# Mutations at the interface of an antibody Fv with FliT

The target, flagellar biosynthesis protein FliT from Cupriavidus: MLPQKKKIITCYEELLRLSSLMCEAARAGNWDTLCALQNGYVTQVSTLKSIDDVALLSAEERRYRYRMLETILSQDAAIRNLVTPKMQELGYLLNSSRRRQELHHTYGSPA

The starting antibody Fv: VH: QVQLVQSGAEVKKPGSSVKVSCKASGGTSILDFIHWVRQAPGQGLEWIGRINPYNGYANYNQKFKGRATITADKSTSTAYMELSSLRSEDTAVYYCARDPGGDYNLLPYWGQGTLVTVSS VL: QIQLTQSPSSLSASVGDRVTITCSASSSVDEVYWYQQKPGKAPKAWIYYTDKLESGVPSRFSGSGSGTDYTLTISSLQPEDFATYYCQQDSIFLSTFGGGTKVEIK

A model of the two together, with the target as the first chain:
């Protein structure tokens, strides 16, 4: 009983730590660090899904949980906003490479 | 490993405030949860509170009746503890200690301590 | 608020003696943590999760207990074990320390 509710809060605290570090990595363009941190984040989400039970938490504990969750989700949105332009840039470069290959195929010497 | 380096000793008059700093160094993602613990001369350890630096949420021992304020600045890897309305019984060494969280030991890293002396 | 009562507050023992320190909680706790402190120094983490030794702690130290009653035992006291030992409990919003047990070598 008590170990489970402390475990729930600890999982949210770890998720907040990881999402905060991921947000910092994204702002700095440290994509390798971001990917490494995401592995730990996914593990913590899995743990939380298996034990999360809001009914075990007191009103004060629920408010603390909610504030952490609110921040985690806000940071997730910030990370997506930072990653999306980089993904679009990579897509543009890939499309440009594909267009060059199409021109080479179209106007290159017939086999 | 992580080092916690605290600000220097202070001599204060009753009724004033003191703010002790605790800077974490020796790693890149350094300021995990910071606890503050004090020890009056010849006495035991007394937990003051802790802070989650990732959301600024602090928890306090009720004994300090809102006189303690714990804050953190992630950008400088520094935590602070301010104690107001000082009394002579607040004379103590104030320690910060790092709680890495998870399945690790609770307080494996401690600062060197900051002596605060409250006298007229 | 949970209170931890350590017993004894101090003791004197000879090198080689078996020493037992108790930590009693005012209500049930999940685990306790133990710290060793020598004069003029910050506490050192010693035992965590009731019975797990921190790295570098000699195997003559052990911890046990559950519920409200916890112990730290030194199977054969050595001169370097002269120190004060503190137990600690940690809950979601509150942590408390015991009053300490000073171990002196005769």
């Amino acid at each position: 009983m008590l170990p489970q509710k402390k475990k729930i809060i600890t999982c949210y605290e770890e998720l907040l730590r990881l999402s905060s570090l991921m947000c910092e990595a994204a702002r700095a363009g440290n994509w390798d660090t971001l990917c490494a941190l995401q592995n730990g984040y996914v593990t913590q989400v899995s743990t939380l899904k298996s034990i999360d039970d809001v009914a075990l938490l007191s009103a004060e504990e629920r408010r603390y949980r909610y504030r952490m969750l609110e921040t985690i989700l806000s940071q997730d949105a910030a990370i997506r906003n930072l990653v999306t332009p980089k993904m679009q840039e990579l897509g543009y470069l890939l499309n440009s490479s594909r267009r060059r290959q199409e021109l080479h195929h179209t106007y290159g010497s017939p086999a | 490993q992580v080092q916690l380096v605290q600000s220097g000793a202070e001599v204060k008059k009753p009724g004033s405030s003191v703010k002790v700093s605790c800077k974490a160094s020796g790693g890149t993602s350094i300021l995990d949860f910071i606890h503050w613990v004090r020890q009056a001369p010849g006495q035991g350890l007394e937990w003051i509170g802790r802070i989650n630096p990732y959301n600024g949420y602090a928890n306090y021992n009720q004994k300090f009746k809102g006189r303690a304020t714990i804050t953190a600045d992630k950008s400088t890897s520094t935590a602070y503890m301010e104690l107001s309305s000082l009394r002579s019984e607040d004379t103590a060494v104030y320690y910060c200690a790092r709680d890495p969280g998870g399945d690790y030991n609770l307080l494996p890293y401690w600062g060197q301590g900051t002596l605060v002396t409250v006298s007229s | 608020q949970i209170q931890l009562t350590q017993s004894p507050s101090s003791l004197s023992a000879s090198v080689g003696d078996r020493v037992t320190i108790t930590c009693s909680a005012s209500s049930s706790v999940d685990e306790v943590y133990w710290y060793q402190q020598k004069p003029g120094k910050a506490p050192k983490a010693w035992i965590y999760y009731t019975d797990k030794l921190e790295s570098g702690v000699p195997s003559r130290f052990s911890g046990s207990g559950s519920g409200t009653d916890y112990t730290l035992t030194i199977s054969s006291l050595q001169p370097e074990d002269f120190a004060t030992y503190y137990c600690q409990q940690d809950s979601i919003f509150l942590s408390t320390f015991g009053g300490g047990t000073k171990v002196e070598i005769k």

Residues are numbered sequentially along each chain, without an antibody numbering scheme. Every structure and binding outcome described here is computed rather than measured.

The site spans two helical stretches of FliT, roughly Lys6 to Glu24 and Glu60 to Thr71, and the N-terminal loop. In the starting model, heavy-chain Arg50 forms a salt bridge with target Glu13, while heavy-chain Tyr54 and Tyr57 lie against the helices. Light-chain Glu31 and Asp90 pair with target Lys6. Each variant is built on, and compared with, the best design so far, called the template.

## Heavy-chain N52W

The mutation under evaluation is heavy-chain N52W, and the resulting Fv is predicted to bind far more loosely than the template. Asn52, in CDR-H2, hydrogen-bonds to target Tyr64. With tryptophan, the complex cannot be modelled reliably, so the new contacts are unknown, although the indole may be too large for this position.

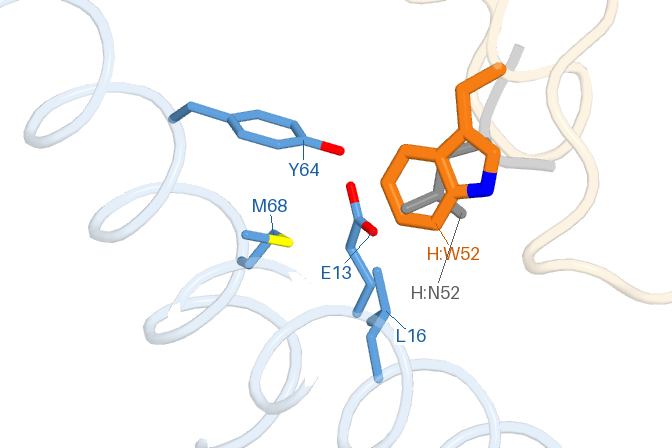
Heavy-chain N52W, with the old side chain in gray, the new one in orange, and target Glu13, Leu16, Tyr64 and Met68 in blue. In every panel, a dashed line is a polar contact in that particular model; the description keeps to bonds found in a majority of the models.

## Light-chain I92R

The light-chain I92R variant shows greatly reduced predicted binding. Ile92, in CDR-L3, rests against target Lys5, Lys6, Ile9 and Glu61, whereas the arginine variant has no dependable placement. A positive charge beside these lysines is plausibly a poor substitute for a compact hydrophobic group. The starting design remains the template.

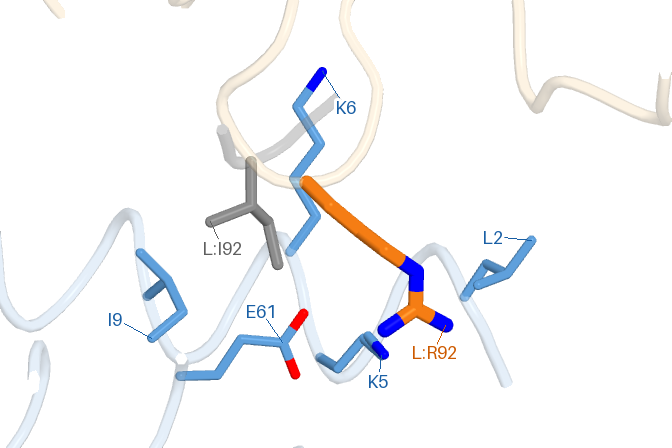
Light-chain I92R, laid onto the template's pose, with target Leu2, Lys5, Lys6, Ile9 and Glu61.

## Heavy-chain D32Y + light-chain D90H

Swapped into the template, heavy-chain D32Y + light-chain D90H boosts predicted binding. In CDR-H1, Asp32 only grazes target Arg17, whereas tyrosine lies against it, as aromatic rings often do with arginine. In CDR-L3, His90 keeps the backbone hydrogen bond to target Lys6 but gives up the salt bridge, and light-chain Asp30 forms one instead. Heavy-chain Asn52 loses its hydrogen bond to target Tyr64.

Neither mutation can be credited separately, and both enter the template.

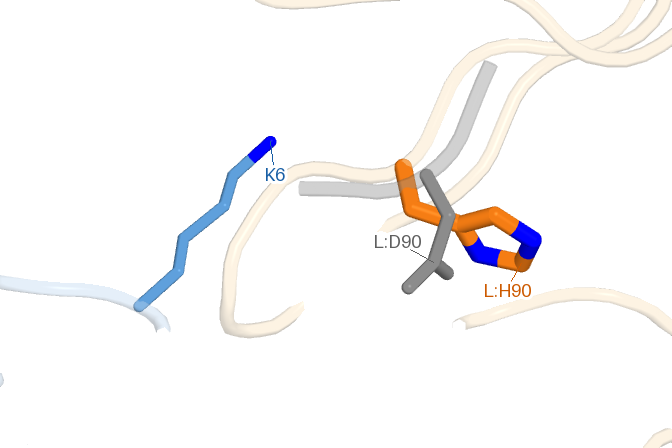
Light-chain D90H beside target Lys6.

## Heavy-chain D103E

With heavy-chain D103E, the Fv is predicted to bind about as tightly as the template. Asp103, in CDR-H3, makes marginal contact with target Leu2 and Thr10, and the longer glutamate settles against Leu2. The charge is conserved and the added contact apparently contributes little, so aspartate stays.

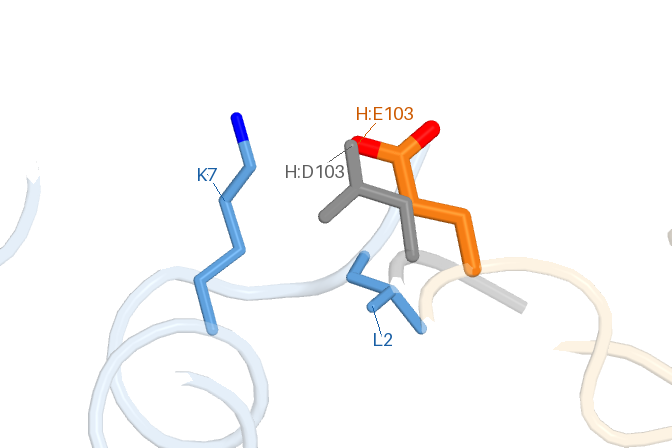
Heavy-chain D103E with target Leu2 and Lys7.

## Heavy-chain F33P

The heavy-chain F33P variant shows improved predicted binding. Phe33, in CDR-H1, presses against target Glu13, while proline makes no persistent contact with FliT, so the contacts alone do not explain the gain. Proline may favorably restrict the loop, or removing the ring may better accommodate the charged glutamate. This variant becomes the template.

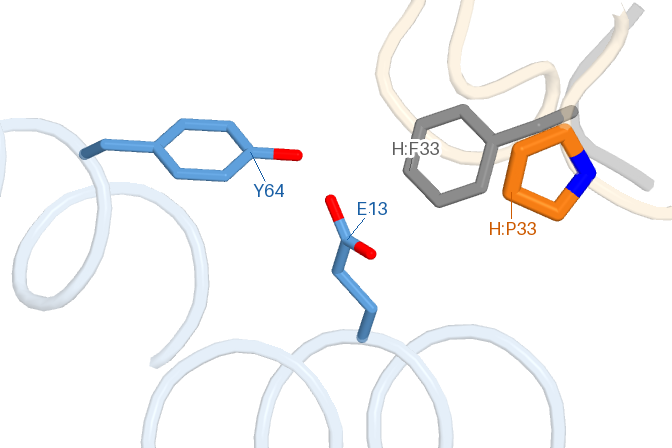
Heavy-chain F33P with target Glu13 and Tyr64.

## Heavy-chain D103E + L106A

Introduced into the template, heavy-chain D103E + L106A leaves predicted binding essentially unaltered. Glu103 loses the aspartate's faint contact with target Leu2 and Thr10, and CDR-H3 position 106 has no consistent partner as leucine or alanine. Light-chain Asp30 loses its salt bridge to target Lys6, and light-chain Ile92 its contact with target Lys5, without evident cost. Neither mutation is retained.

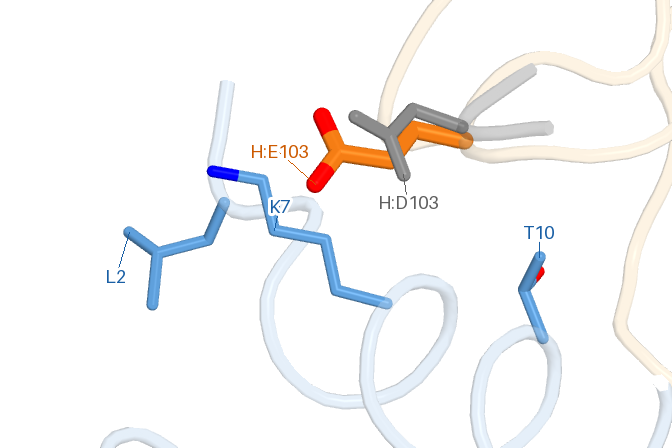
Heavy-chain D103E with target Leu2, Lys7 and Thr10.

## Heavy-chain N52W on the Pro33 template

Here heavy-chain N52W is evaluated on the updated template, and the result is a looser predicted binder. Asn52 now only brushes target Glu13, Leu16 and Tyr64, whereas tryptophan sits against Glu13 and Leu16. Because this template already lacks the hydrogen bond to Tyr64, poorly accommodated bulk is a likelier explanation than loss of that bond. Asparagine is kept.

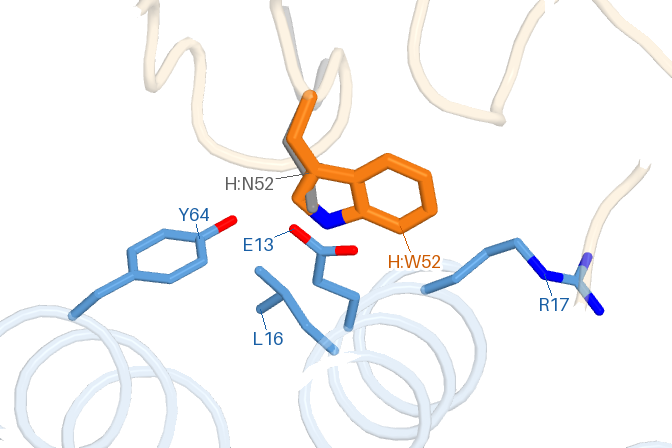
Heavy-chain N52W with target Glu13, Leu16, Arg17 and Tyr64.

## Heavy-chain N52W + P108K

The heavy-chain N52W + P108K variant shows reduced predicted binding. Trp52 replaces the asparagine's light contacts by leaning on target Glu13 and Arg17, and heavy-chain Asn55 gains a hydrogen bond to target Tyr64. CDR-H3 position 108 makes no lasting contact before or after. The outcome resembles that of N52W alone, and the pair is discarded.

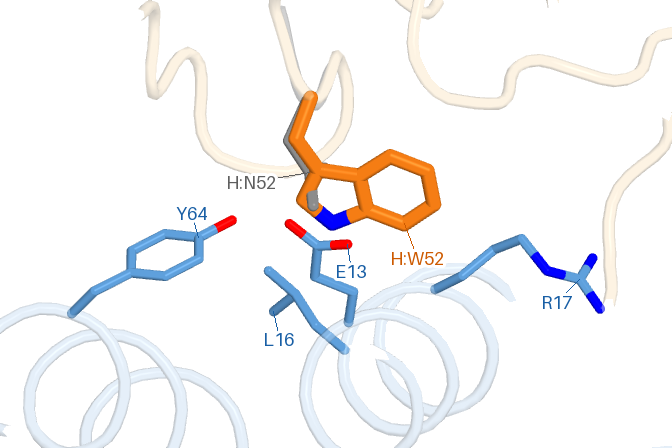
Heavy-chain N52W, from the variant with P108K, near target Glu13, Leu16, Arg17 and Tyr64.

## Heavy-chain N52W + N105S

Placed in the template, heavy-chain N52W + N105S impairs predicted binding. Tryptophan spreads across target Glu13, Leu16, Arg17 and Tyr64, while neither asparagine nor serine at CDR-H3 position 105 engages FliT steadily. Broader contact than Asn52 offers evidently need not mean a better fit, and the template stands.

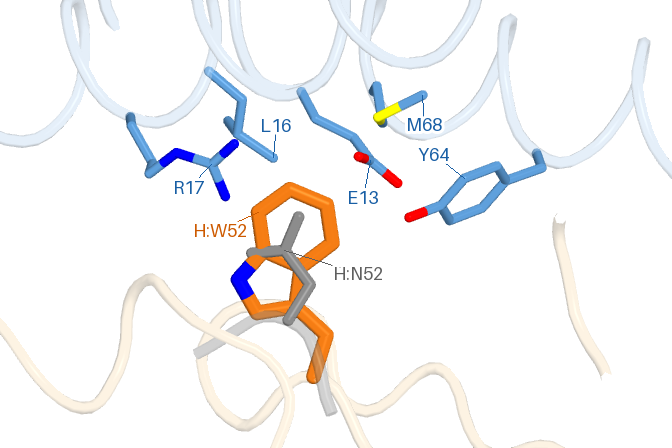
Heavy-chain N52W with target Glu13, Leu16, Arg17, Tyr64 and Met68.

## Heavy-chain D103E on the Pro33 template

Evaluated alone on this template, heavy-chain D103E gives an Fv expected to bind about equally tightly. The aspartate's glancing contacts with target Leu2 and Thr10 disappear, and glutamate finds no regular partner. As before, extra length offers no apparent advantage and is not adopted.

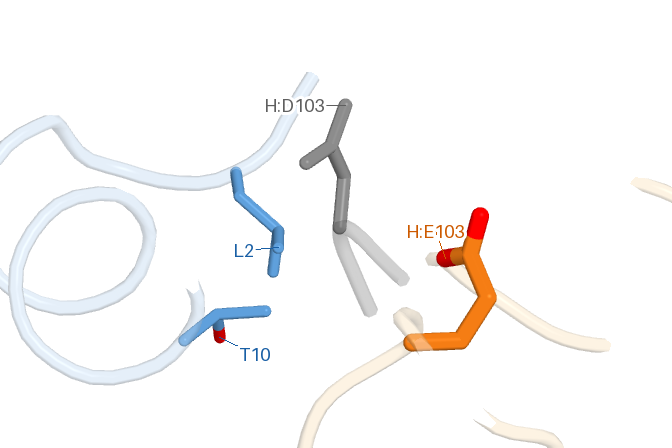
Heavy-chain D103E with target Leu2 and Thr10.

## Heavy-chain N52W + D103E

The heavy-chain N52W + D103E variant shows sharply reduced predicted binding. Where both original residues only skim FliT, Trp52 lies against target Glu13 and Leu16, and Glu103 makes no sustained contact. The direction matches the other tryptophan variants, but the contacts do not explain why the loss exceeds that of N52W alone on this template. Both mutations are dropped.

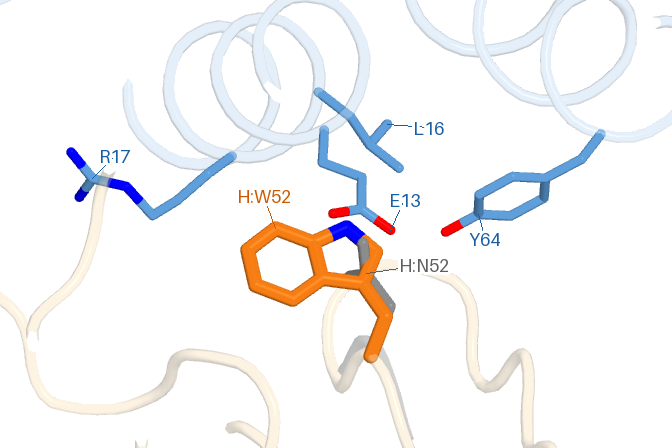
Heavy-chain N52W, from the variant with D103E, near target Glu13, Leu16, Arg17 and Tyr64.

## Heavy-chain Y32F

Swapped into the template, heavy-chain Y32F does not appreciably alter predicted binding. Phenylalanine rests against target Arg17 just as tyrosine does, suggesting that the ring sustains this contact and the hydroxyl is dispensable here. The template keeps Tyr32.

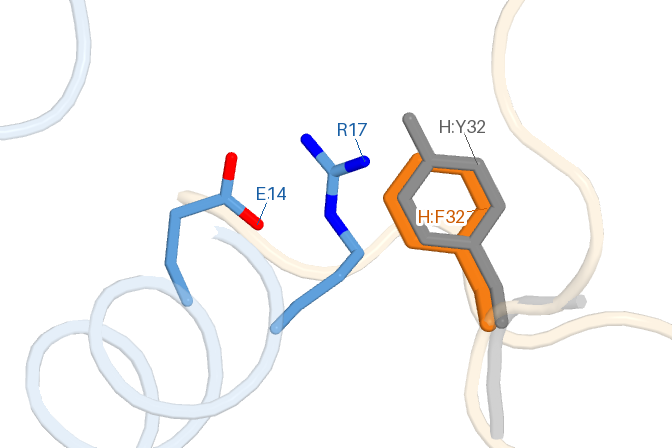
Heavy-chain Y32F with target Glu14 and Arg17.

## Heavy-chain Y54T

The mutation examined is heavy-chain Y54T, and the resulting Fv is a looser predicted binder than the template. Tyr54, in CDR-H2, covers target Leu16, Arg17 and Ser20, whereas threonine reaches only Leu16. Heavy-chain Leu31 gains contact with target Arg17 and Leu21, but this apparently cannot replace a broad ring spanning a helical turn. Tyrosine is retained.

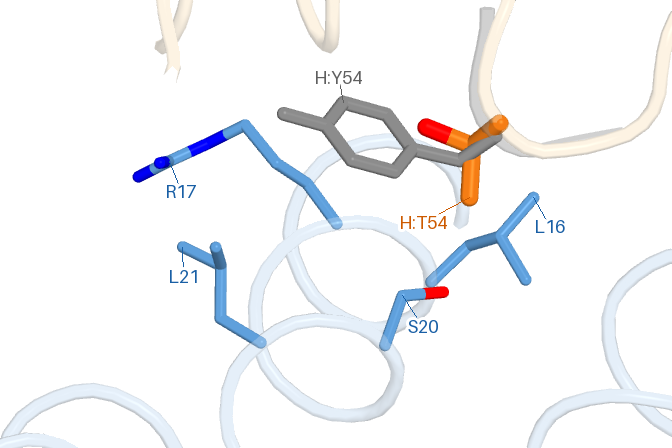
Heavy-chain Y54T with target Leu16, Arg17, Ser20 and Leu21.

## Heavy-chain P33F + light-chain Y49F

The heavy-chain P33F + light-chain Y49F variant shows reduced predicted binding. Heavy-chain Phe33 regains its contact with target Glu13, and CDR-L2 position 49 meets target Leu2 with either ring. Since F33P alone is favorable, its reversal is the likelier cause, although an effect of Y49F cannot be excluded. The template is unchanged.

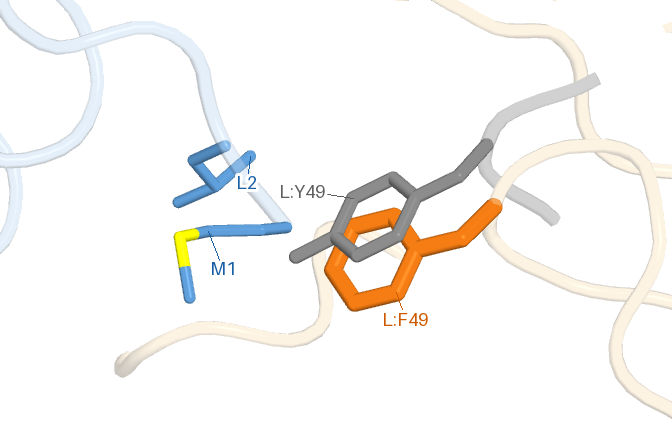
Light-chain Y49F with target Met1 and Leu2.

## Heavy-chain N105S + light-chain H90G

Introduced into the template, heavy-chain N105S + light-chain H90G boosts predicted binding. Heavy-chain Ser105 hydrogen-bonds to target Lys6, where asparagine has no stable contact. Light-chain Gly90 loses the histidine's backbone hydrogen bond and scarcely meets that lysine.

The surroundings also reorganize. Heavy-chain Asp103 gains a salt bridge to target Lys6, and heavy-chain Tyr104 settles against target Lys6 and Ile9. Light-chain Asp30 loses its salt bridge to the lysine, and light-chain Ile92 releases target Lys5 and Lys6.

Removing the histidine may let CDR-H3 close around the lysine, which would fit the absence of a Ser105 contact in N52W + N105S. Neither mutation is tested alone, however, and both are carried forward.

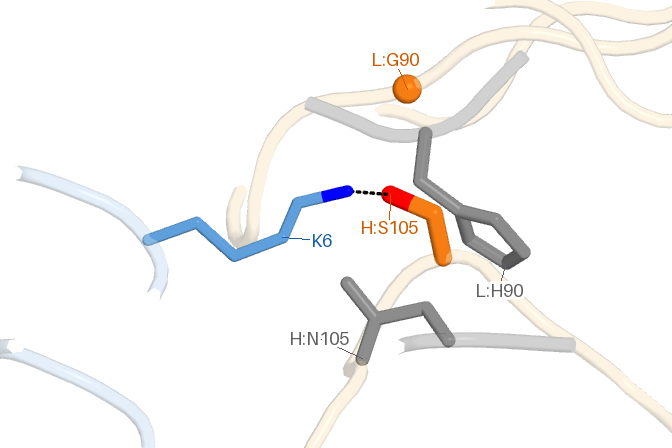
Heavy-chain N105S + light-chain H90G around target Lys6.

## The resulting design

The best design overall carries heavy-chain D32Y + F33P + N105S and light-chain D90G, reached by way of histidine. It is predicted to bind far better than the starting Fv, and its interface is modelled with confidence.

Its sequence: VH: QVQLVQSGAEVKKPGSSVKVSCKASGGTSILYPIHWVRQAPGQGLEWIGRINPYNGYANYNQKFKGRATITADKSTSTAYMELSSLRSEDTAVYYCARDPGGDYSLLPYWGQGTLVTVSS VL: QIQLTQSPSSLSASVGDRVTITCSASSSVDEVYWYQQKPGKAPKAWIYYTDKLESGVPSRFSGSGSGTDYTLTISSLQPEDFATYYCQQGSIFLSTFGGGTKVEIK

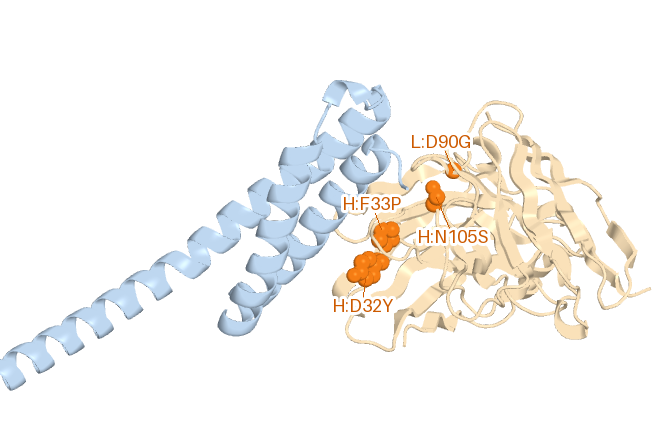
The whole final complex, with FliT in pale blue, the Fv in pale orange, and side chains that differ from the start as orange spheres.

## What the predictions favor against FliT

Around target Lys6, the predictions favor acidic and hydroxyl-bearing partners. Heavy-chain Asp103 and light-chain Glu31 supply salt bridges, heavy-chain Ser105 and light-chain Tyr33 supply hydrogen bonds, and heavy-chain Tyr104 lies alongside. Light-chain position 90 need not be acidic, and glycine there is favored in combination with heavy-chain Ser105.

Along the helices, the favored design relies on aromatic side chains. Heavy-chain Tyr32 meets target Arg17, with phenylalanine comparable where tested. Heavy-chain Tyr54 covers target Leu16, Arg17 and Ser20, while heavy-chain Tyr57 and light-chain Phe93 meet target Tyr64. Among these rings, heavy-chain Arg50 pairs with target Glu13, and the small, polar heavy-chain Asn52 again hydrogen-bonds to target Tyr64. At heavy-chain position 33, proline is preferred to phenylalanine despite making less contact.

The predictions disfavor tryptophan at heavy-chain position 52 in every setting tried, as well as threonine at heavy-chain position 54 and arginine in place of the hydrophobic light-chain Ile92. Lengthening heavy-chain Asp103 brings no predicted benefit in the templates tested, all of which precede its salt bridge to target Lys6.